# Swapping residues in a nanobody against an ArsR family regulator

Target, a bacterial ArsR family transcriptional regulator (possibly one domain of it): MAIIQQVEQPIDIPSTKAYAHLFHTLGDPTRLAIVQHLASGEHRVRDLRQHMGLAQSTVSKHVSYLVECGLLTARIEGRSTWYSLADPALLRTLISATEKVLEATGKPARLGPHLHKSGVLPSTSESSAAATHLGGK

Starting nanobody: QVQLVESGGGLVQAGGSLRLSCAASGFRSFRYVIYWYRQAPGKEREWVAAINADGSDIEYADSVKGRFTISRDNAKNTVYLQMNSLKPEDTAVYYCYVDLGEEYWGQGTQVTVSA

Folding the sequences together gives this model.
Amino acid sequence: MAIIQQVEQPIDIPSTKAYAHLFHTLGDPTRLAIVQHLASGEHRVRDLRQHMGLAQSTVSKHVSYLVECGLLTARIEGRSTWYSLADPALLRTLISATEKVLEATGKPARLGPHLHKSGVLPSTSESSAAATHLGGK
Amino acid sequence: QVQLVESGGGLVQAGGSLRLSCAASGFRSFRYVIYWYRQAPGKEREWVAAINADGSDIEYADSVKGRFTISRDNAKNTVYLQMNSLKPEDTAVYYCYVDLGEEYWGQGTQVTVSA
């Protein structure tokens, strides 16, 4: 009798879901715009709302997705919460890899200067990629 | 489905102590800022304390500073409020609240401080 010796290489479902969750979180133009604002410094939700022209509940919902994914951290000041990127250098590494993929697929694009690696100045003013428009008002 | 359950309230004499717990469930990741609020009868909810995800940043309302201590145990998805030197004006229903949460309040736990 043969014992089943062939082990199928299973897809690691939990790891696949974790990657999908991260990419889904970043796969939104509004959330990418929030990331770009936060790359320039910490913001309250009301500051983000004013910059983006969105309702506070809309901004809060997007910020909560970024928080739950571990991309943001918070500093508390009295009754106010100031959000910032949890690891700006790590996120810049991901964005740099994404820029290479966009270039390889014929769609070169750059996000804002604060997301470029190592303080290298952006080479073009066209590098802002996130849509800045009113949502859900 | 997100749930917040407060516990640890009760009746205590002025000068006494209580420890409140806020047990959270249903979050994909417990990385939120957690607030404690309180509401005395006939009054609006009042902010009391807040703690960020890793506990590295903590703030208190002036009325409780030095008397209350907020902490969290992320392995248990639980936030605590240690309340010392209680005063009758601390009498309220105490709620925990998830930052950025839309209407995610617990049911509250009653704290009554007798003179």
């Amino acid at each position: 009798m043969a014992i089943i010796q062939q082990v199928e290489q299973p897809i690691d479902i939990p790891s696949t879901k974790a990657y999908a969750h991260l990419f889904h979180t970043l796969g939104d133009p509004t959330r990418l715009a929030i990331v770009q604002h936060l790359a320039s410094g910490e913001h309250r939700v009301r500051d983000l709302r004013q910059h983006m022209g969105l309702a506070q509940s809309t901004v809060s919902k997007h910020v909560s997705y970024l928080v739950e994914c571990g991309l943001l951290t918070a500093r508390i000041e009295g009754r106010s919460t100031w959000y910032s990127l949890a690891d700006p250098a790590l996120l810049r590494t991901l964005i740099s890899a994404t820029e290479k993929v966009l270039e390889a697929t014929g769609k070169p694009a750059r996000l804002g200067p604060h997301l470029h690696k190592s303080g290298v100045l952006p080479s073009t003013s066209e590098s802002s990629a996130a849509a800045t428009h009113l949502g859900g008002k | 489905q997100v749930q917040l359950v407060e516990s640890g309230g009760g009746l205590v004499q002025a000068g006494g102590s209580l420890r409140l717990s806020c047990a959270a469930s249903g979050f994909r990741s417990f990385r939120y800022v957690i607030y404690w609020y309180r509401q005395a009868p006939g009054k609006e909810r009042e902010w009391v304390a807040a703690i960020n995800a890793d506990g590295s940043d903590i703030e208190y309302a002036d009325s409780v500073k030095g008397r209350f201590t907020i902490s969290r145990d992320n392995a248990k998805n639980t936030v605590y409020l240690q309340m010392n030197s209680l005063k009758p004006e601390d009498t309220a229903v105490y709620y925990c609240y998830v930052d950025l949460g839309e209407e995610y309040w617990g049911q509250g736990t009653q704290v009554t401080v007798s003179a």

The site spans target His21, a helical stretch from Ser57 to Cys69, and the strands and loops from Gly70 to Thr81. The nanobody's CDR1 gathers around target Glu68, its CDR2 lies along the strand bearing Ile76, and its CDR3 meets the helix near Ser60 and Ser64. Numbering is sequential along each chain and follows no antibody scheme.

Every structure and binding outcome here is computed, not measured. Each design is compared with the parent, the best design up to that point.

## Design 1: I51L

Predicted binding deteriorates after I51L in CDR2. Binder Ile51 only grazes target Ile76, yet with leucine the complex cannot be modelled reliably. The two side chains are the same size, so isoleucine's shape may matter for supporting CDR2. The swap is dropped.

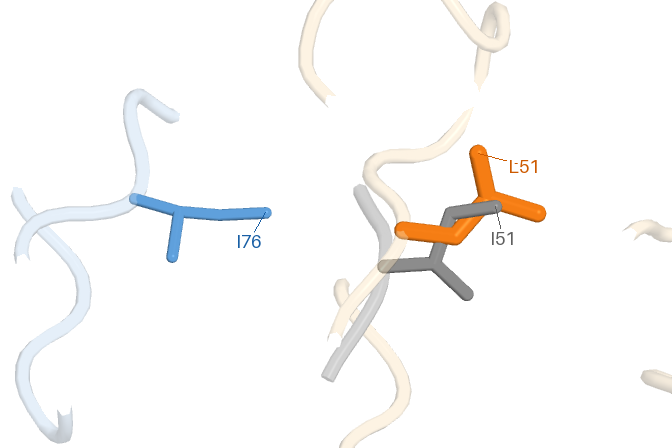
The I51L swap near target Ile76, with the old side chain gray, the new one orange and target residues blue. Only one of the repeated predictions is pictured each time, with dashes for its possible hydrogen bonds; the text counts only contacts that most of the models share.

## Design 2: Y35L and L100H

The variant with Y35L in CDR1 and L100H in CDR3 loses heavily to the parent on predicted affinity. Binder Tyr35 hydrogen-bonds to target Thr81, while Leu100 rests against target Ser60, Val63, Ser64 and Tyr83. The variant has no dependable pose. Leucine cannot make the hydrogen bond, and polar histidine may suit the partly nonpolar patch poorly, but the two effects cannot be separated. Neither swap is kept.

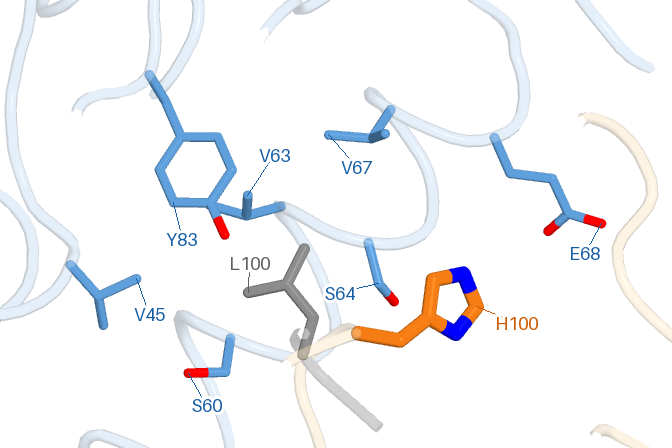
L100H with target Ser60, Val63, Ser64 and Tyr83.

## Design 3: Y32F and D57S

Y32F in CDR1 and D57S in CDR2 together seem to enhance predicted affinity greatly. Binder Tyr32 lies against target Ser64, Val67 and Glu68 and hydrogen-bonds to Glu68, whereas Phe32 holds no consistent contact. Binder Ser57 keeps the hydrogen bond that Asp57 makes to the backbone of target Ile76, and leans on Arg75 instead of Ile76.

Elsewhere, the backbone of binder Leu100 gains a hydrogen bond to target Ser64, and binder Asn52 and Glu59 pick up contacts with target Ala74 and Gly78. Binder Arg31 loses its bond to the Glu68 backbone, and Val33 leaves Ile76. A small, neutral serine may settle against the strand more easily than aspartate, but neither swap can be credited alone. This design becomes the parent.

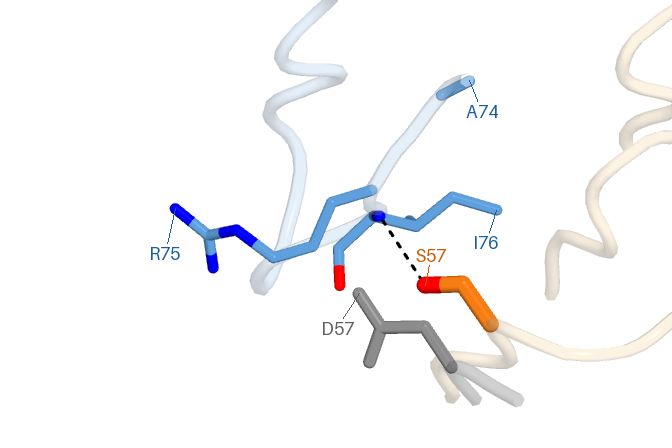
D57S with target Ala74, Arg75 and Ile76.

## Design 4: A50S

With A50S in CDR2, the binder is expected to bind less tightly. Both alanine and serine touch target Ile76, and binder Arg31 even recovers its bond to the backbone of target Glu68. The likely cost is a hydroxyl placed against a hydrocarbon side chain that cannot hydrogen-bond with it. Ala50 stays.

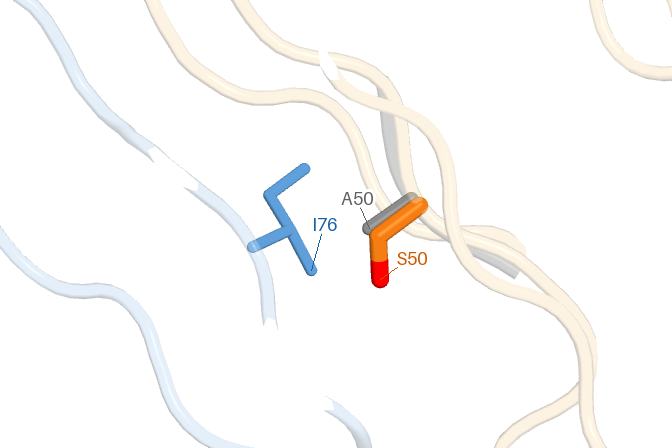
A50S beside target Ile76.

## Design 5: D99T

In the D99T variant, the modelled interaction with the target is severely weakened. Binder Asp99, in CDR3, only brushes target Ser60, but threonine leaves the binder without a reliable placement. So light a contact does not explain the loss; aspartate may help to shape the loop. The parent is unchanged.

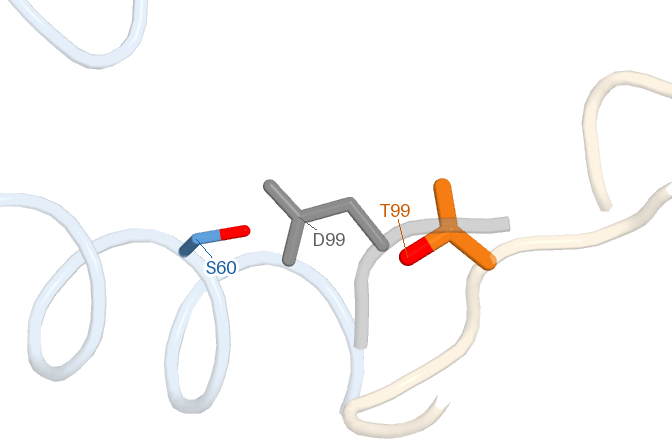
D99T near target Ser60.

## Design 6: I51Y and N52A

Predicted binding deteriorates sharply after I51Y and N52A in CDR2. Binder Tyr51, like isoleucine, hardly reaches target Ile76. Binder Asn52 sits against target Ala74 and hydrogen-bonds to its backbone, while alanine merely skims Ala74 and Ile76. Binder Ser56 takes up a bond to the Ala74 backbone and Ser57 touches Ile76, but Ser29 leaves target Glu68. The lost asparagine bond and the added bulk at 51 are both plausible causes, and both swaps are discarded.

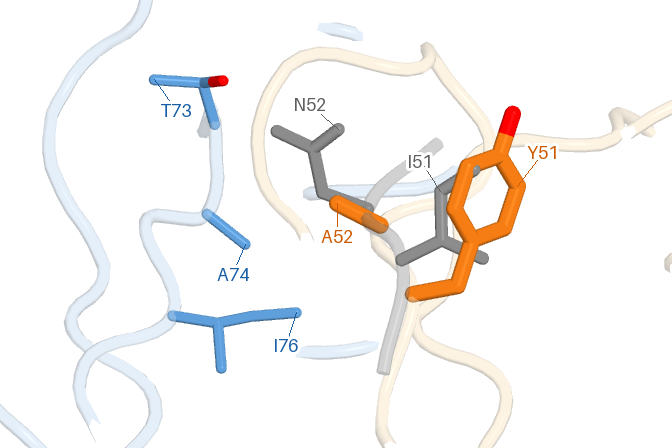
N52A and I51Y with target Thr73, Ala74 and Ile76.

## Design 7: Y35F

The Y35F variant roughly ties with the parent on predicted affinity. Without its hydroxyl, the binder's ring loses the hydrogen bond to target Thr81 and scarcely touches that residue. Binder Val33 regains target Ile76, while Leu100 loses its backbone bond to target Ser64. The hydroxyl thus appears dispensable, which suggests that the loss in Design 2 comes from removing the ring, from L100H, or from both. With no clear gain, Tyr35 is retained.

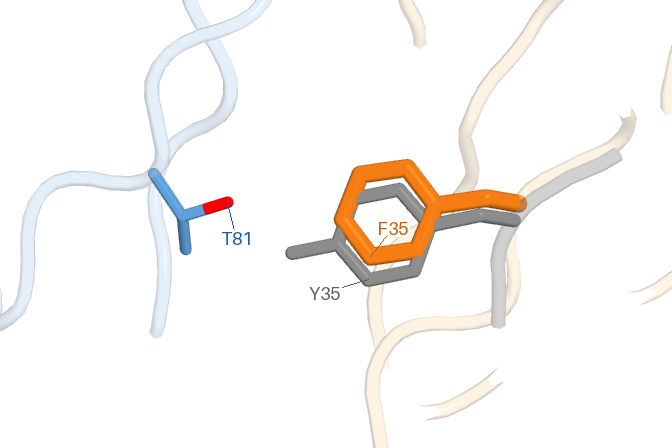
Y35F beside target Thr81.

## Design 8: E103D

E103D in CDR3 seems to enhance predicted affinity. Neither glutamate nor the shorter aspartate makes a lasting contact with the target, so any effect is presumably indirect. The visible changes are in CDR1: binder Phe32 now rests on target Ser64 and Val67, and Arg31 trades packing against target Glu68 for a hydrogen bond to its backbone. A shift in CDR3 may help the neighboring loop seat itself. This design becomes the parent, carrying Y32F, D57S and E103D.

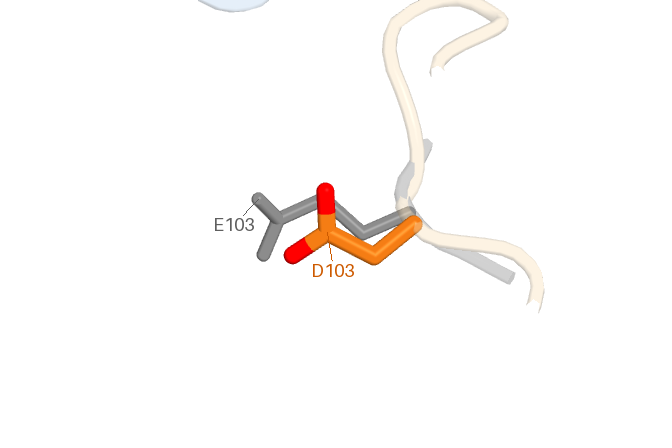
E103D, with no target residue close enough to be drawn.

## Design 9: S29T and R31I

With S29T and R31I in CDR1, the binder is expected to bind much less tightly. Binder Ser29 touches target Glu68, but threonine does not hold that contact. Binder Arg31 hydrogen-bonds to the Glu68 backbone and lies against Gly70, whereas isoleucine simply leans on Val67 and Glu68. Nonpolar packing may be a poor substitute for a hydrogen bond at this helix end, though either swap could be responsible. Neither is carried forward.

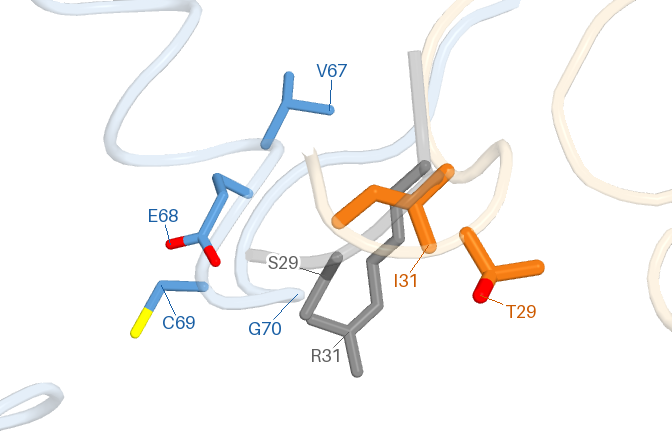
R31I and S29T with target Val67, Glu68, Cys69 and Gly70.

## Design 10: F30S

In the F30S variant, the modelled interaction is essentially preserved. Neither residue at this CDR1 position engages the target consistently, which probably explains why so large a change is tolerated. Some packing does slip, between binder Arg28, Ser29 and Leu100 and target His21, Glu68 and Ser64 respectively. The parent keeps Phe30.

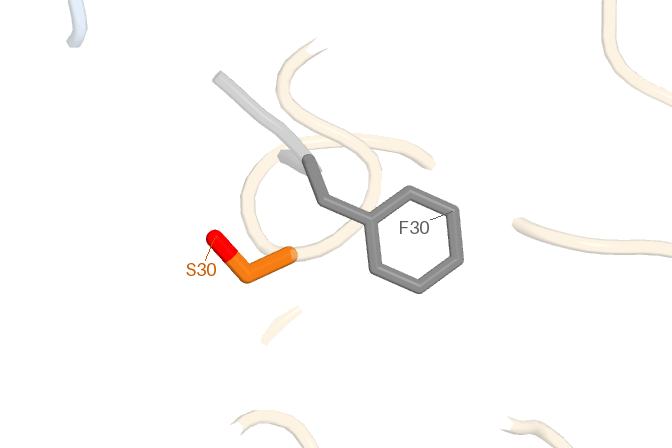
F30S, with no target residue within drawing range.

## Design 11: F32Y and S57I

Predicted binding deteriorates greatly after F32Y and S57I. In the parent, binder Phe32 covers target Ser64, Val67 and Glu68, and Ser57 lies against target Arg75 while bonding to the Ile76 backbone. The variant has no trustworthy pose. Tyr32 fits the starting complex, so suspicion falls on the bulky, nonpolar Ile57, although this pair does not isolate it. Both swaps are dropped.

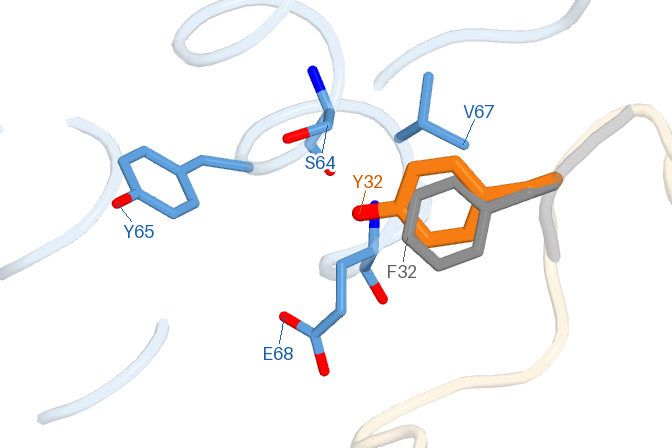
F32Y with target Ser64, Tyr65, Val67 and Glu68, the variant laid onto the parent's pose.

## Design 12: I51Y

The I51Y variant loses badly to the parent on predicted affinity. The faint contact of binder Ile51 with target Ile76 gives way to a complex that cannot be placed with confidence. Tyrosine alone is therefore enough for a large loss in this parent, and may account for much of the result in Design 6. Since leucine also fares worse, Ile51 probably has a structural role within the nanobody, and it stays.

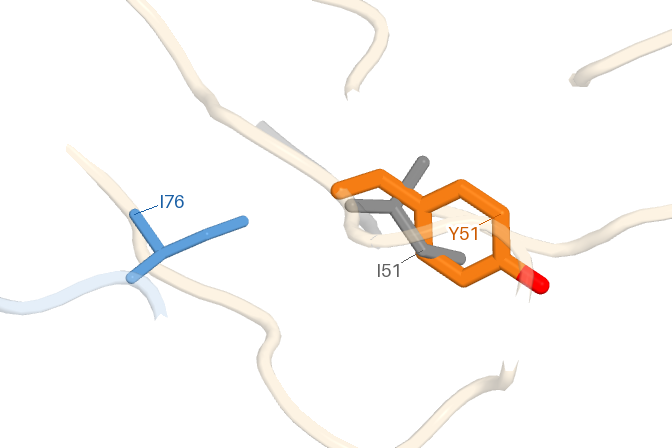
I51Y near target Ile76, the variant laid onto the parent's pose.

## Design 13: D99E and G101R

D99E and G101R in CDR3 seem to diminish predicted affinity steeply. Binder Asp99 hydrogen-bonds to target Ser60 in this parent, and glutamate keeps the bond and adds packing. Binder Gly101 only skirts target Ser57, Ser60 and Lys61. Arginine reaches Lys61 and Tyr65, bonds through its backbone to Ser64, and forms a salt bridge with Glu68.

Meanwhile, binder Ser29 loses target Glu68 and Phe32 loses Ser64. The longer side chains may strain CDR3 or displace CDR1, so added contacts need not mean a better design. Neither swap is isolated, and neither is kept.

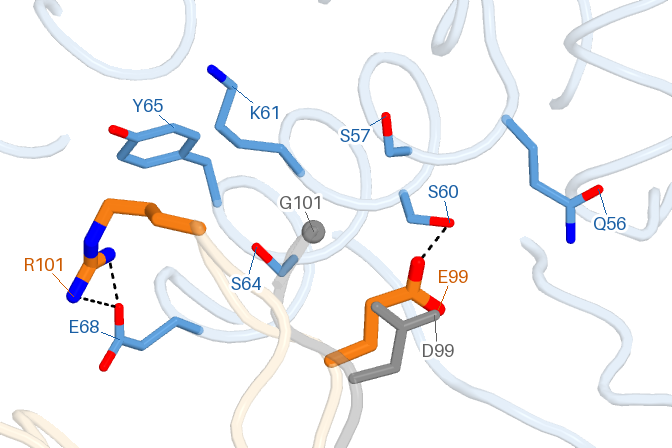
D99E and G101R with target Ser57, Ser60, Lys61, Ser64, Tyr65 and Glu68.

## Design 14: E59I

With E59I in CDR2, the binder is expected to bind far less tightly. Binder Glu59 runs along target Ile76, Glu77 and Gly78, where the strand enters a loop. Isoleucine yields no convincing pose. A flexible side chain with a polar tip may follow this edge better than a branched hydrocarbon can. Glu59 remains.

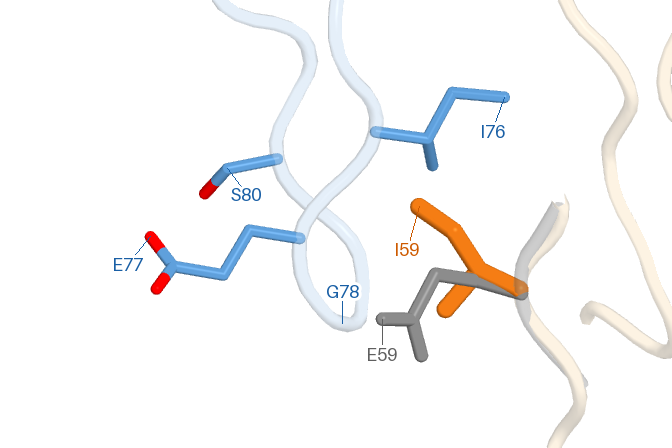
E59I with target Ile76, Glu77, Gly78 and Ser80, the variant laid onto the parent's pose.

## Design 15: E59Y

In the E59Y variant, the modelled interaction is greatly weakened. The contacts of binder Glu59 with target Ile76, Glu77 and Gly78 again give way to an uncertain pose. Tyrosine and isoleucine are both uncharged and bulkier near the backbone, so the position may need glutamate's charge, its slender shape, or both. The parent stands.

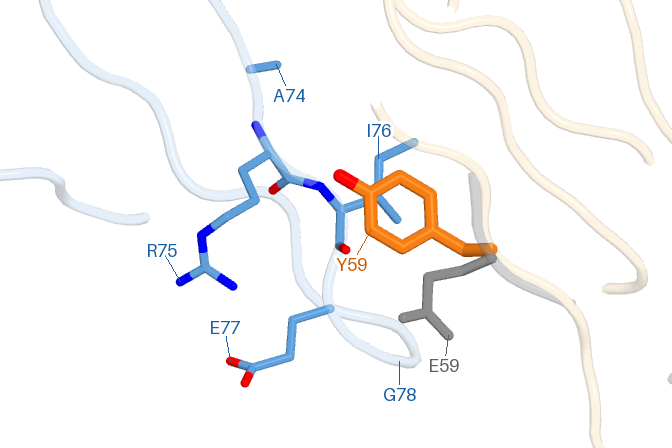
E59Y with target Ala74 through Gly78, the variant laid onto the parent's pose.

## Design 16: N52Y

Predicted binding deteriorates markedly after N52Y. The compact amide of binder Asn52 hydrogen-bonds to the backbone of target Ala74, and with tyrosine no reliable complex emerges. The ring is probably too large to make that bond from the same place. Design 6 is consistent with a need for the amide, though its second swap clouds the comparison. Asn52 is kept.

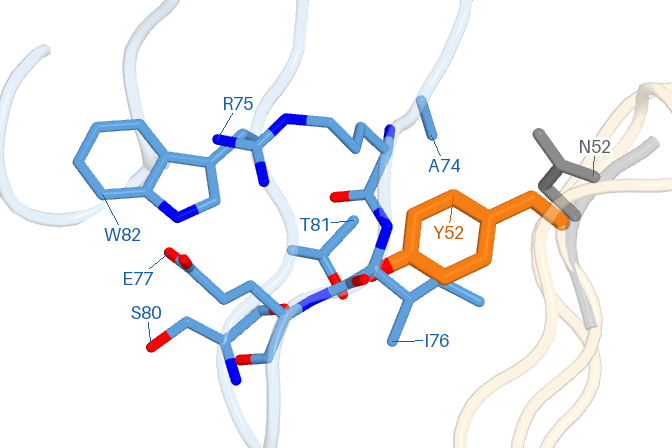
N52Y with target Ala74, Arg75, Ile76 and Thr81, the variant laid onto the parent's pose.

## Design 17: R28L

The R28L variant loses to the parent on predicted affinity by a wide margin. Binder Arg28, in CDR1, lies against target His21 and Glu68, hydrogen-bonding to the histidine and forming a salt bridge with the glutamate. Leucine, shorter and uncharged, keeps no stable contact. Binder Arg31 also leaves target Gly70, and Phe32 leaves Ser64 and Val67, suggesting that Arg28 anchors the whole loop. The swap is dropped.

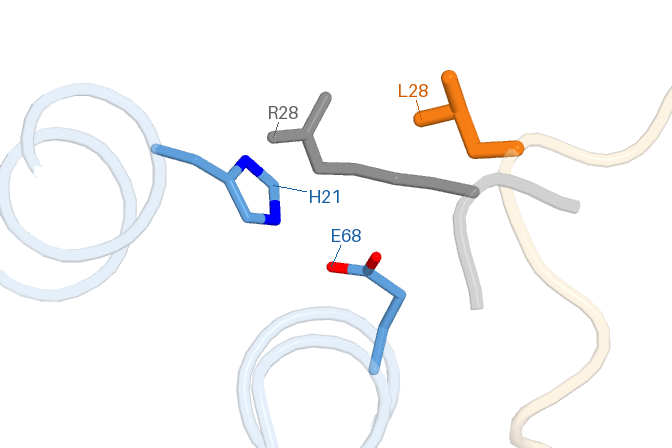
R28L with target His21 and Glu68.

## What the target wants from a binder

The best design overall is Design 8, which carries Y32F, D57S and E103D. It is predicted to bind far better than the starting nanobody, and its interface is modelled with confidence.

Final sequence: QVQLVESGGGLVQAGGSLRLSCAASGFRSFRFVIYWYRQAPGKEREWVAAINADGSSIEYADSVKGRFTISRDNAKNTVYLQMNSLKPEDTAVYYCYVDLGEDYWGQGTQVTVSA

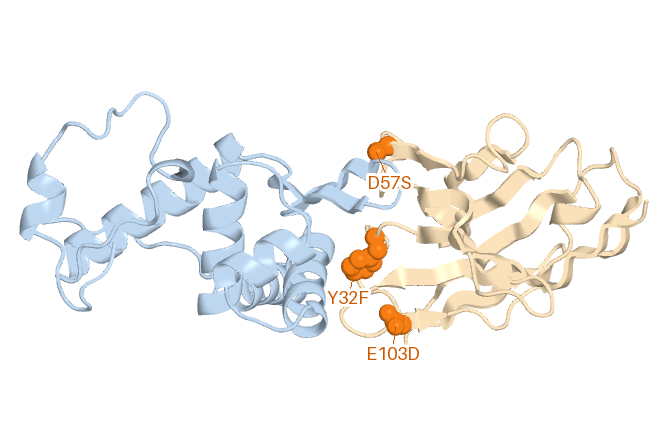
The final complex, with the target pale blue, the binder pale orange and the side chains that differ from the start as orange spheres.

Around target His21 and Glu68, the predictions favor a long, positively charged side chain at binder position 28. They also favor keeping Ser29 and Arg31, tested only as a pair. Along the helix, binder Phe32 covers target Ser64, Val67 and Glu68, while Asp99 and the backbone of Leu100 hydrogen-bond to target Ser60 and Ser64.

Along the target's strand, the predictions favor small polar residues that bond to the backbone: binder Asn52 at Ala74 and Ser57 at Ile76, the latter gained together with Phe32. The Ile76 side chain is best met by a nonpolar residue such as binder Ala50, with Glu59 continuing along the edge toward target Gly78. Either tyrosine or phenylalanine serves at binder position 35. Among residues with little or no target contact, Ile51 and Asp103 are preferred, while position 30 tolerates serine.

The predictions argue against a hydroxyl at binder position 50, leucine or tyrosine at 51, bulky replacements at 52 and 59, threonine at 99, and lengthening 99 and 101 together. Above all, they disfavor trading the binder's charged and polar anchors for hydrophobic bulk.